# Fitting an antibody to a YokE-like PH domain

An exposed β-strand poses a mixed chemical problem. Its backbone offers hydrogen bonds that demand precise alignment, while the side chains around it can be greasy, polar or charged. The site considered here, on a YokE-like PH domain-containing protein from Myroides, combines such strands with loops and a helical stretch.

The target sequence: MVFGLGHLFGSYELIHSSVNDEAVSFLILKGGEECGTLFISKSSRRMTYHIGRGRYFGKGSIDLKEVNFVYHKGRVSIQIQGSRTLVFKCSEEVYGVLDSVFD

The starting antibody Fv: VH: QVQLVQSGAEVKKPGSSVKVSCKASGGSLDYDYISWVRQAPGQGLEYLGEVQINFGVTNYNKKFKGRVTITADKSTSTAYMELSSLRSEDTAVYYCARQEAKGTIVEFPMSYWGQGTMVTVSS VL: DVVMTQSPLSLPVTLGQPASISCRSSQSLVTESGNSLLNWFQQRPGQSPRRLIYKASKRSSGVPDRFSGSGSGTDFTLKISRVEAEDVGVYYCMQDLEDPDTFGQGTKLEIK

Predicted structure:
């Protein structure tokens, strides 16, 4: 099967979609196309993601205490303890929203 | 007060590889990167790439496409830079430097430097 | 790659006099928060580089206040208000906004 090449070669990016009393949500783009979501529940303190294509294809639900973030050069690295690291382009503003869950 | 201590000088033949180590000690490096910068004799500074000590995430200067491999061993707080297919123009002092984090954001580029490792490539 | 251009490349200065080094980037170095990601390094003869200035104007710990950085966007300046003998060396600007990190060619400061 031949796909458009964007999902094979484009980088992943987080953009902010919403924040409310219960959660912070992000859209995940790959090669500029929406391919998933990343969601953090404030009450349960869990990060949930669903990525519909590319090298990170799959979903996960992880307790925040098992997750570490680091921001460097326009990218967030999300380390899931004992598992893989997800790397996304994101703006400083988007990272600020993501990081705020540890306040 | 992080200190960066590099492995000793090396003499290599063209076509071979070299692997330089950089051991970090003192202070917390949970979110820091270690970058690699080289300087040919009498020349300026050139960035090669970097690695996050604990996460293993790398960034490379594409100029060295396929020739540079940067790794980290979090258990020893040591970063490694391997340069393959060596040429005479790769003769240089190779430095490691700390990309220092403030909290979870890397904010202070190259705040501390290793002592440098001379790599000489000659027939 | 972002090209960093320094001038002058050689800077002979009389002891006790001011010195000024210019750095230009081929593109803006300003972040969303308004900081310019421009750094200045000093390399004394036979030594490793040492960061003097980060974010265009912020002095690193332990750097004498006779060193100052200014500028924003694409045009930056390092000033030494009164040059001392220990200031001899090569000065580099570097940007860390865009991959890969890139340095200027260096400015060799000498006492004449």
């Amino acid at each position: 099967m031949v796909f458009g090449l964007g999902h094979l070669f484009g980088s992943y990016e987080l953009i902010h979609s919403s924040v409310n009393d219960e959660a912070v949500s992000f859209l995940i783009l790959k090669g500029g196309e929406e391919c998933g979501t990343l969601f953090i529940s404030k009450s349960s303190r869990r990060m949930t993601y669903h990525i519909g294509r590319g090298r990170y294809f799959g979903k996960g639900s992880i307790d925040l205490k098992e997750v570490n973030f680091v921001y460097h050069k326009g990218r967030v690295s999300i380390q899931i303890q004992g598992s893989r690291t997800l790397v996304f382009k994101c703006s400083e503003e988007v990272y600020g929203v993501l990081d705020s869950v540890f306040d | 007060q992080v200190q960066l201590v590099q492995s000793g000088a090396e003499v290599k033949k063209p076509g071979s590889s070299v692997k330089v180590s950089c051991k970090a000690s003192g202070g917390s490096l949970d979110y820091d990167y270690i970058s690699w910068v080289r300087q040919a004799p009498g020349q300026g500074l050139e960035y090669l790439g970097e690695v996050q000590i604990n996460f293993g995430v790398t960034n490379y200067n594409k100029k060295f496409k396929g020739r540079v491999t940067i790794t980290a061993d979090k258990s020893t707080s040591t970063a490694y830079m391997e340069l393959s297919s060596l040429r005479s123009e790769d003769t240089a002092v190779y430095y490691c430097a700390r990309q220092e984090a403030k909290g979870t954001i890397v904010e202070f580029p190259m705040s501390y430097w290793g002592q440098g490792t001379m790599v000489t490539v000659s027939s | 790659d972002v090209v960093m251009t320094q001038s002058p490349l050689s800077l002979p200065v009389t002891l006790g006099q001011p010195a000024s080094i210019s750095c230009r980037s081929s593109q803006s170095l300003v972040t969303e928060s308004g900081n310019s990601l421009l750094n200045w390094f000093q390399q004394r003869p036979g030594q490793s580089p040492r960061r003097l200035i980060y974010k265009a104007s912020k002095r690193s710990s332990g750097v004498p206040d006779r060193f100052s950085g200014s500028g924003s966007g694409t045009d930056f300046t390092l000033k030494i208000s009164r040059v001392e003998a220990e200031d001899v060396g090569v000065y580099y600007c570097m940007q860390d906004l865009e991959d890969p990190d890139t340095f200027g060619q260096g400015t060799k400061l000498e006492i004449k």

The structures described here were predicted, and every change in binding was computed from them rather than measured. Antibody residues carry HC or LC for the heavy or light chain, and target residues have no prefix. Numbering is sequential along each chain.

In the starting model, the HC CDR3 backbone paired with that of target Y71. Aromatic side chains covered V70 and H72, and acidic ones gathered around K73. A script chose the mutations, building each candidate on the best design so far.

## 1. HC Y33→L + HC T104→V

HC Y33 rested against H72, while HC T104 paired with the Y71 backbone and hydrogen-bonded to Y95. The candidate was predicted to bind far worse than the start and could not be placed reliably on the target. Losing either the aromatic ring or the threonine hydroxyl may have been responsible.

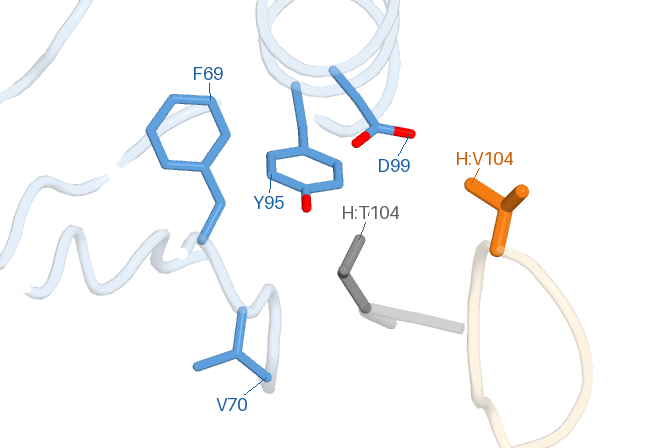
HC T104→V is overlaid on the earlier pose near F69, V70, Y95 and D99, with the old side chain gray, the new one orange and target residues blue. The close-ups each come from a single predicted structure, whose polar contacts are dashed; the text counts only contacts that most of the models share.

## 2. HC T58→I + HC T104→N

HC T58 had no lasting contact with the target, and HC T104 bonded to Y71 and Y95. The pair brought a predicted gain, and both mutations were carried forward.

HC N104 kept those hydrogen bonds and added one to the F69 backbone, while HC I58 remained unengaged. Nearby, HC F55 gained a backbone hydrogen bond to T85. An amide can both donate and accept hydrogen bonds, which plausibly suits a strand edge, but neither mutation was tested alone.

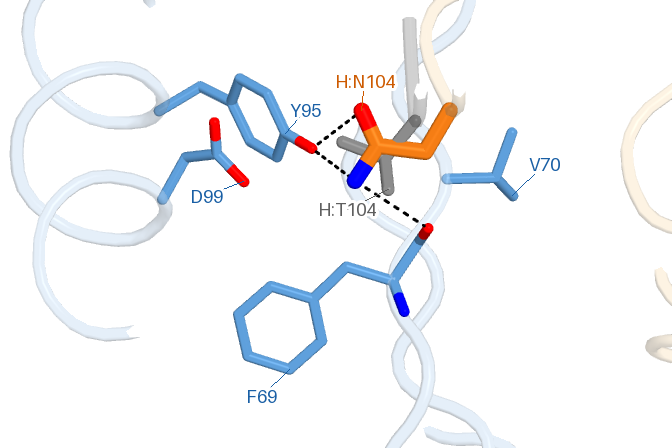
HC T104→N is shown with target F69, V70, Y95 and D99.

## 3. HC Y31→W + HC Y33→T

HC Y31 lay against N68 and V70 and hydrogen-bonded to N68, while HC Y33 covered H72. A large predicted loss followed, with no dependable binding geometry. Tryptophan may have been too bulky, or threonine too small to cover the histidine.

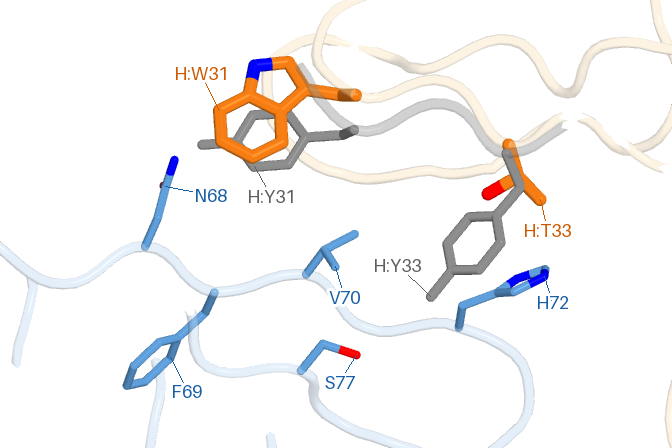
HC Y31→W + HC Y33→T are overlaid on the earlier pose beside target N68, V70 and H72.

## 4. HC F55→T + LC D96→E

HC F55 spread across N68, F69, V70, S77 and Q79, whereas LC D96 only grazed K73. This candidate was predicted to bind much worse.

HC T55 reached only Q79, and LC E96 stayed marginal. Hydrogen bonds from HC N54 to Q79 and HC N104 to Y95 disappeared, although HC Q52 gained one to Q79 and HC E50 settled against K73. Uncovering the strand surface probably contributed to the loss.

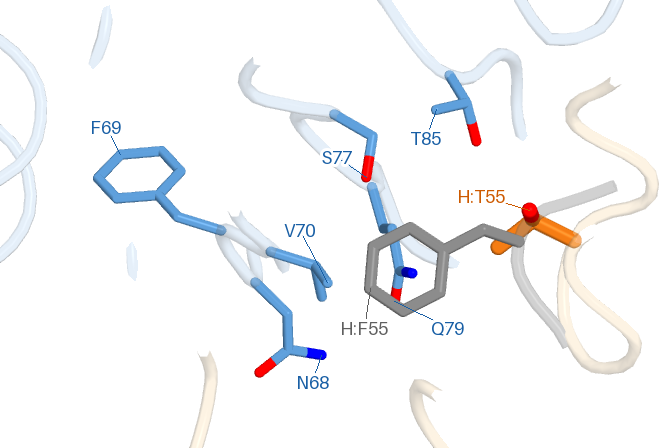
HC F55→T appears with target N68, F69, V70, S77, Q79 and T85.

## 5. HC N54→H + LC D96→V

HC N54 made a backbone hydrogen bond with Q79, and LC D96 sat at the fringe of K73. Predicted binding fell sharply, and the complex became uncertain. The old contacts do not readily explain so large an effect.

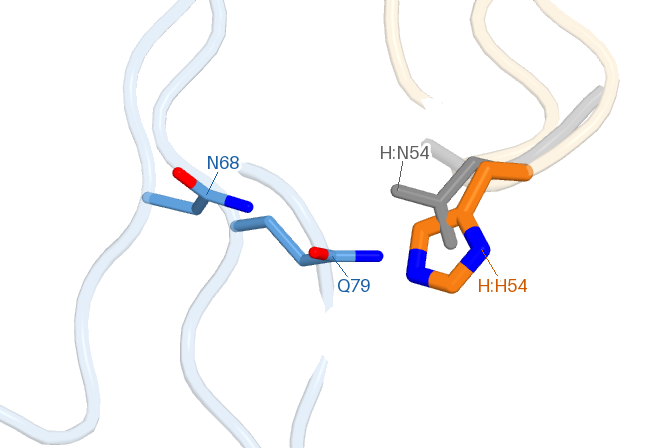
HC N54→H is superimposed on the earlier pose near target N68 and Q79.

## 6. LC D101→W

LC D101 formed a salt bridge with K73. Replacing it caused a large predicted loss and left no trustworthy model of the complex. Tryptophan removed a charge partner for the lysine and likely crowded its surroundings.

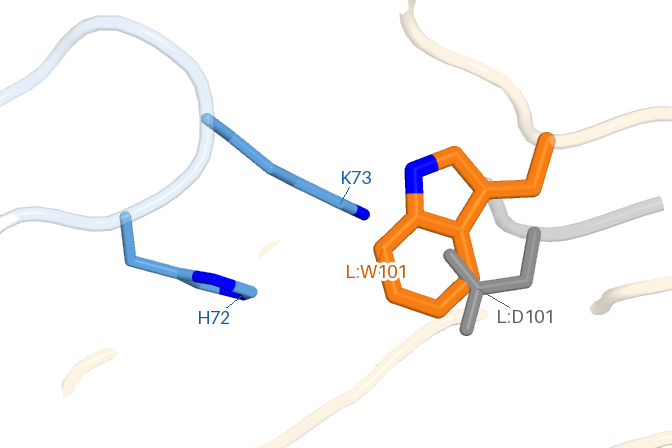
LC D101→W is drawn with target H72 and K73.

## 7. HC Y31→I + HC F55→V

Both old rings touched N68 and V70, with HC F55 extending to F69, S77 and Q79. The candidate was predicted to bind far worse, and its placement was unresolved. Smaller, branched hydrophobic residues may be poor substitutes for flat rings here, though the two effects cannot be separated.

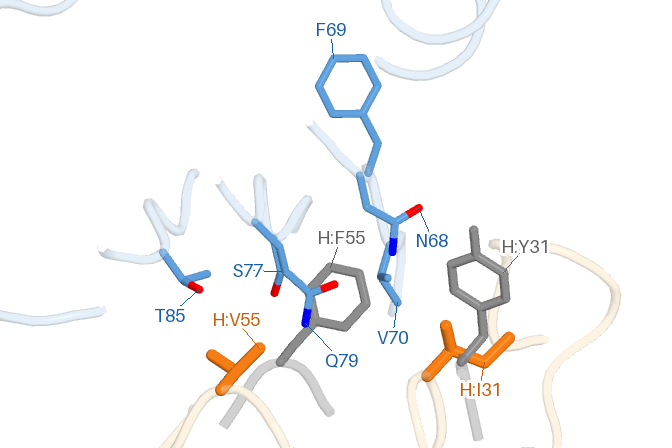
HC Y31→I + HC F55→V are shown with target N68, F69, V70, S77 and Q79.

## 8. HC E50→N + HC I105→M

HC E50 hydrogen-bonded to H72 and formed a salt bridge with K73, while HC I105 leaned on Y71 and Y95. The predicted loss was large, and no reliable arrangement emerged. A shorter, neutral asparagine could not preserve the salt bridge, which is a plausible cause, but methionine may also have contributed.

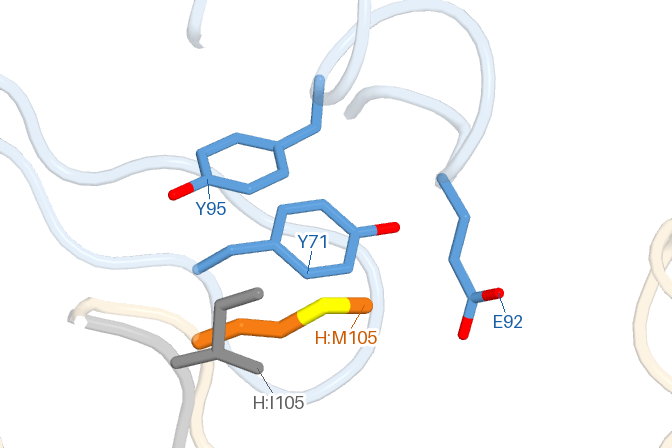
HC I105→M appears beside target Y71, E92 and Y95.

## 9. HC Q99→N + LC S33→K

HC Q99 brushed H72 and K73, and LC S33 made a backbone hydrogen bond with E92. Predicted to bind better, this candidate became the best design so far.

HC N99 had no persistent target contact, while LC K33 lay against E92. A positive charge beside that glutamate may have helped, although the gain belongs to the pair.

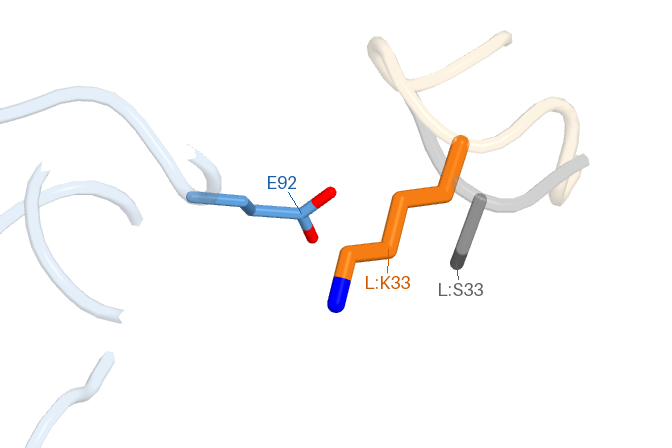
LC S33→K is shown with target E92.

## 10. LC D101→E

The aspartate at LC 101 was one of the salt-bridge partners of K73. Lengthening it gave a predicted loss. LC E101 kept the bridge and also pressed against the lysine, so charge alone seems insufficient. The shorter acid probably fit the space better.

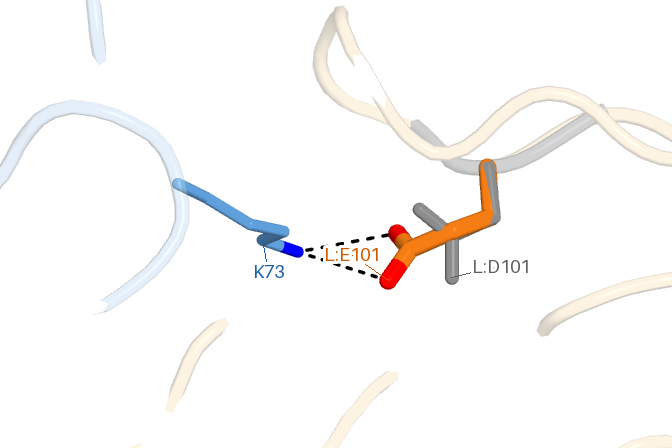
LC D101→E is drawn beside target K73.

## 11. HC E50→V

HC E50 engaged both H72 and K73 through its carboxylate. With valine there, the antibody was predicted to bind far worse and had no convincing position on the target. Valine's side chain can supply neither the hydrogen bond nor the salt bridge, which likely explains the result.

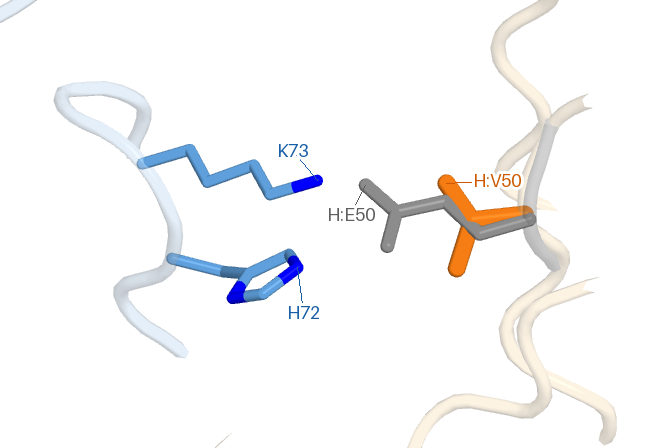
HC E50→V is overlaid on the earlier pose with target H72 and K73.

## 12. HC D30→N

HC D30 made no sustained contact with the target. Predicted binding was essentially unchanged, and the mutation was not kept.

HC N30 was equally uninvolved. Elsewhere, LC E32 lost a hydrogen bond to the E92 backbone but also escaped that residue's like charge, changes that may have offset each other.

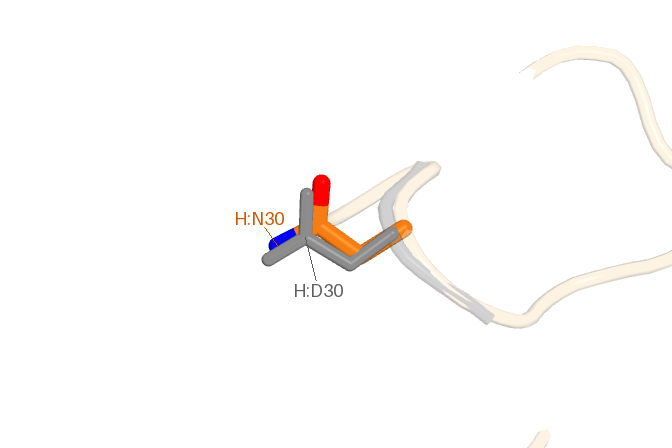
HC D30→N is shown with no target residue near enough to draw.

## 13. HC F55→N + HC N104→R

HC F55 covered the strand surface around V70. HC N104 hydrogen-bonded to the F69 and Y71 backbones, to Y95 and, by now, to D99. The candidate was predicted to bind worse.

HC N55 touched only Q79 and T85. HC R104 retained the Y71 pairing, lay along F69 and bonded to N68, but gave up the other hydrogen bonds. Either set of lost contacts could account for the decline.

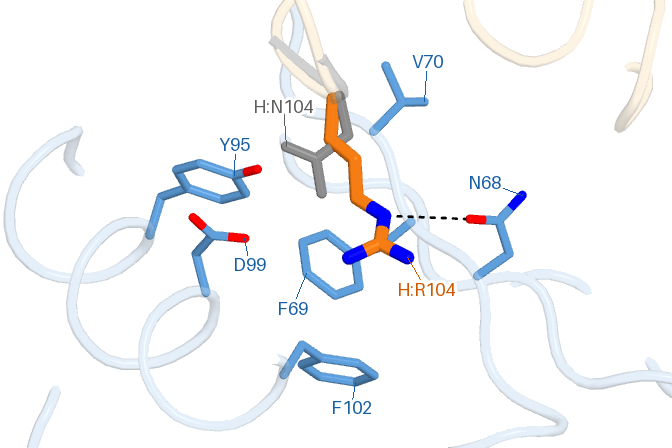
HC N104→R appears among target N68, F69, V70, Y95, D99 and F102.

## 14. HC E50→I + HC N104→S

HC E50 held H72 and K73, while HC N104 linked the strand backbone to Y95 and D99. The result was a large predicted loss, with the binding mode left in doubt. This echoed the earlier removals of the HC E50 charge, though serine's shorter reach may have added to it.

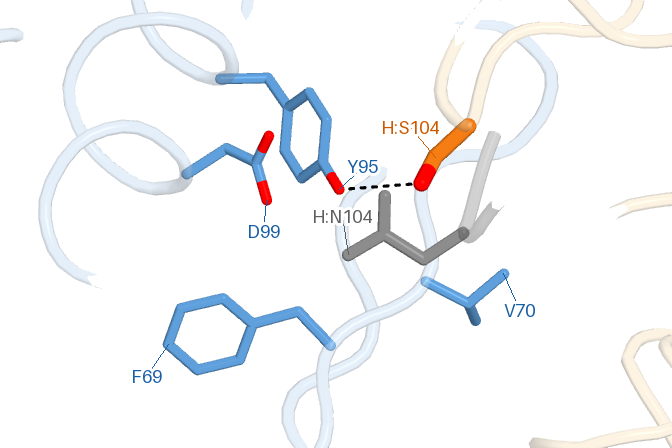
HC N104→S is shown with target F69, V70, Y95 and D99.

## 15. HC F55→Q

The ring of HC F55 contacted N68, F69, V70, S77 and Q79. Changing it alone produced a large predicted loss.

HC Q55 touched and hydrogen-bonded to Q79 only. Hydrogen bonds also vanished between HC Y47 and K73, HC N54 and Q79, and LC E32 and E92, suggesting that the ring helped seat the wider interface.

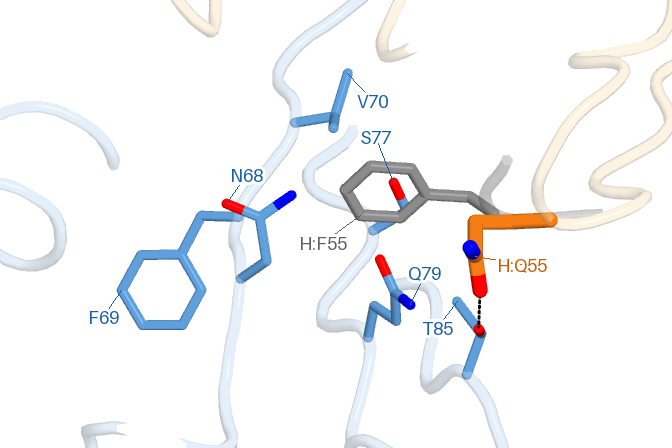
HC F55→Q is drawn with target N68, F69, V70, S77, Q79 and T85.

## 16. HC I105→R

HC I105 nestled against Y71 and Y95. Arginine gave a predicted gain and was carried forward.

HC R105 gave up Y95, stayed against Y71 and formed a salt bridge with E92. Its long hydrocarbon stem probably replaced some of the isoleucine's packing while delivering a positive charge to the acidic helix.

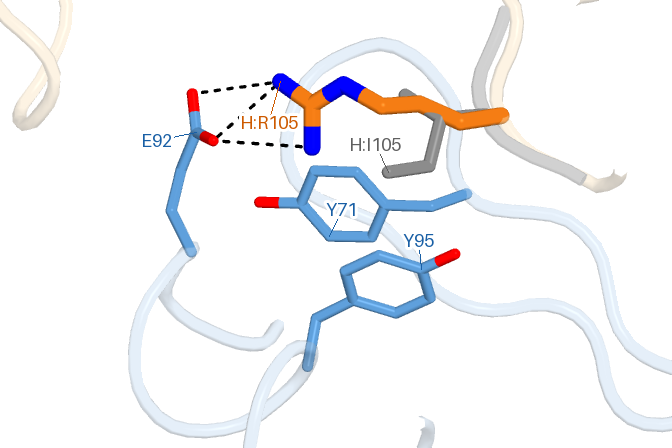
HC I105→R appears with target Y71, E92 and Y95.

## 17. HC Y33→R

HC Y33 now lay over both V70 and H72. This candidate was predicted to bind much worse.

HC R33 touched H72 and hydrogen-bonded to it but lost V70, while HC N104 gained a backbone hydrogen bond with Y95. The new bonds apparently could not replace the ring's fit, and positive charge near K73 may have been unfavorable.

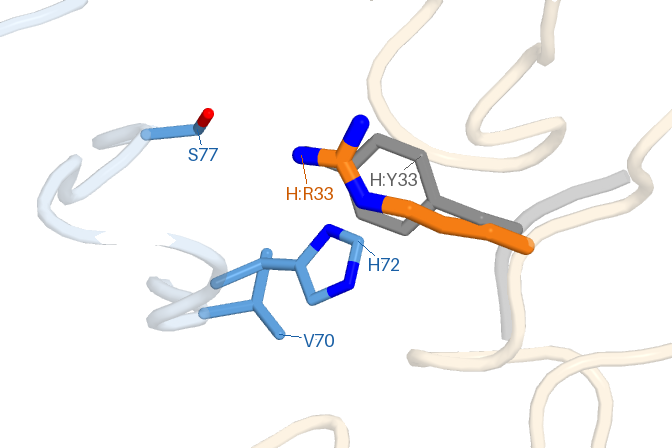
HC Y33→R is shown beside target V70, H72 and S77.

## 18. HC F55→I

HC F55 spanned N68, F69, V70, S77, Q79 and T85, with a backbone hydrogen bond to T85. Isoleucine led to a predicted loss. It reached only V70 and Q79, suggesting that hydrophobicity without the ring's breadth was not enough.

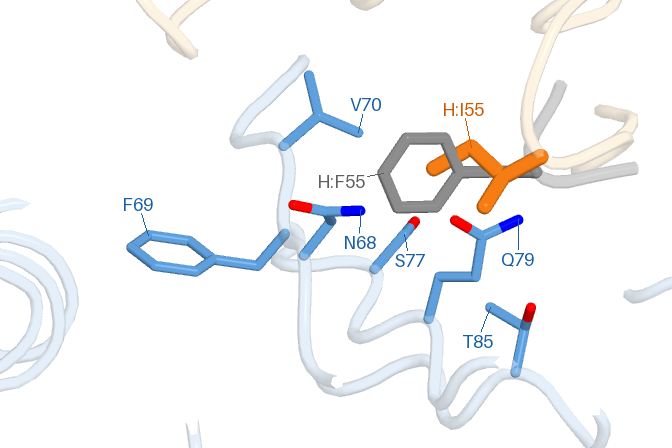
HC F55→I is drawn among target N68, F69, V70, S77, Q79 and T85.

## What this target wants

Candidate 16 was the overall best, with a confidently modelled interface, and was predicted to bind far better than the start. It carried HC T58→I + HC Q99→N + HC T104→N + HC I105→R + LC S33→K.

Its sequence: VH: QVQLVQSGAEVKKPGSSVKVSCKASGGSLDYDYISWVRQAPGQGLEYLGEVQINFGVINYNKKFKGRVTITADKSTSTAYMELSSLRSEDTAVYYCARNEAKGNRVEFPMSYWGQGTMVTVSS VL: DVVMTQSPLSLPVTLGQPASISCRSSQSLVTEKGNSLLNWFQQRPGQSPRRLIYKASKRSSGVPDRFSGSGSGTDFTLKISRVEAEDVGVYYCMQDLEDPDTFGQGTKLEIK

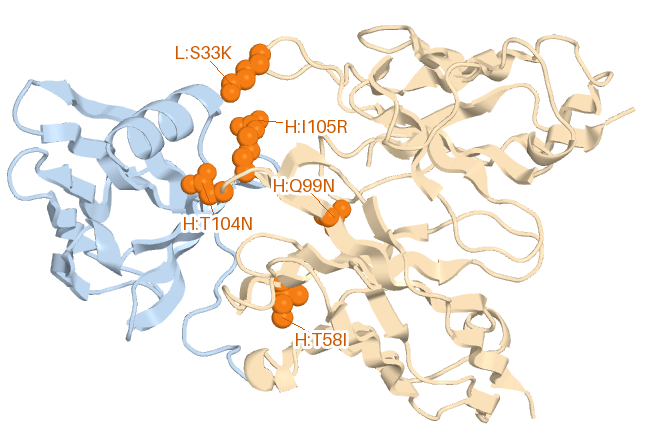
The final complex has the target in pale blue, the antibody in pale orange and side chains that differ from the start as orange spheres.

The predictions favor aromatic rings over the target's strands. The clearest case is HC F55, where every replacement covered less surface, followed by HC Y33 over V70 and H72. HC Y31 also touches V70, though it was never changed alone.

Along the strand edge, the favored design pairs the backbones of HC N104 and HC V106 with Y71. The asparagine also bonds to F69, Y95 and D99, so a compact amide appears suitable, although its contribution was not isolated.

The predicted charge preferences are local. K73 favors acids, with HC E50, LC D99 and LC D101 around it and aspartate preferred to glutamate at LC 101. E92 favors long, positive side chains: HC R105 and LC K33 both formed salt bridges with it in the final model, though only the arginine was tested alone. The predictions argue against giving up the rings, removing the acids around K73, or trading broad packing for an isolated hydrogen bond.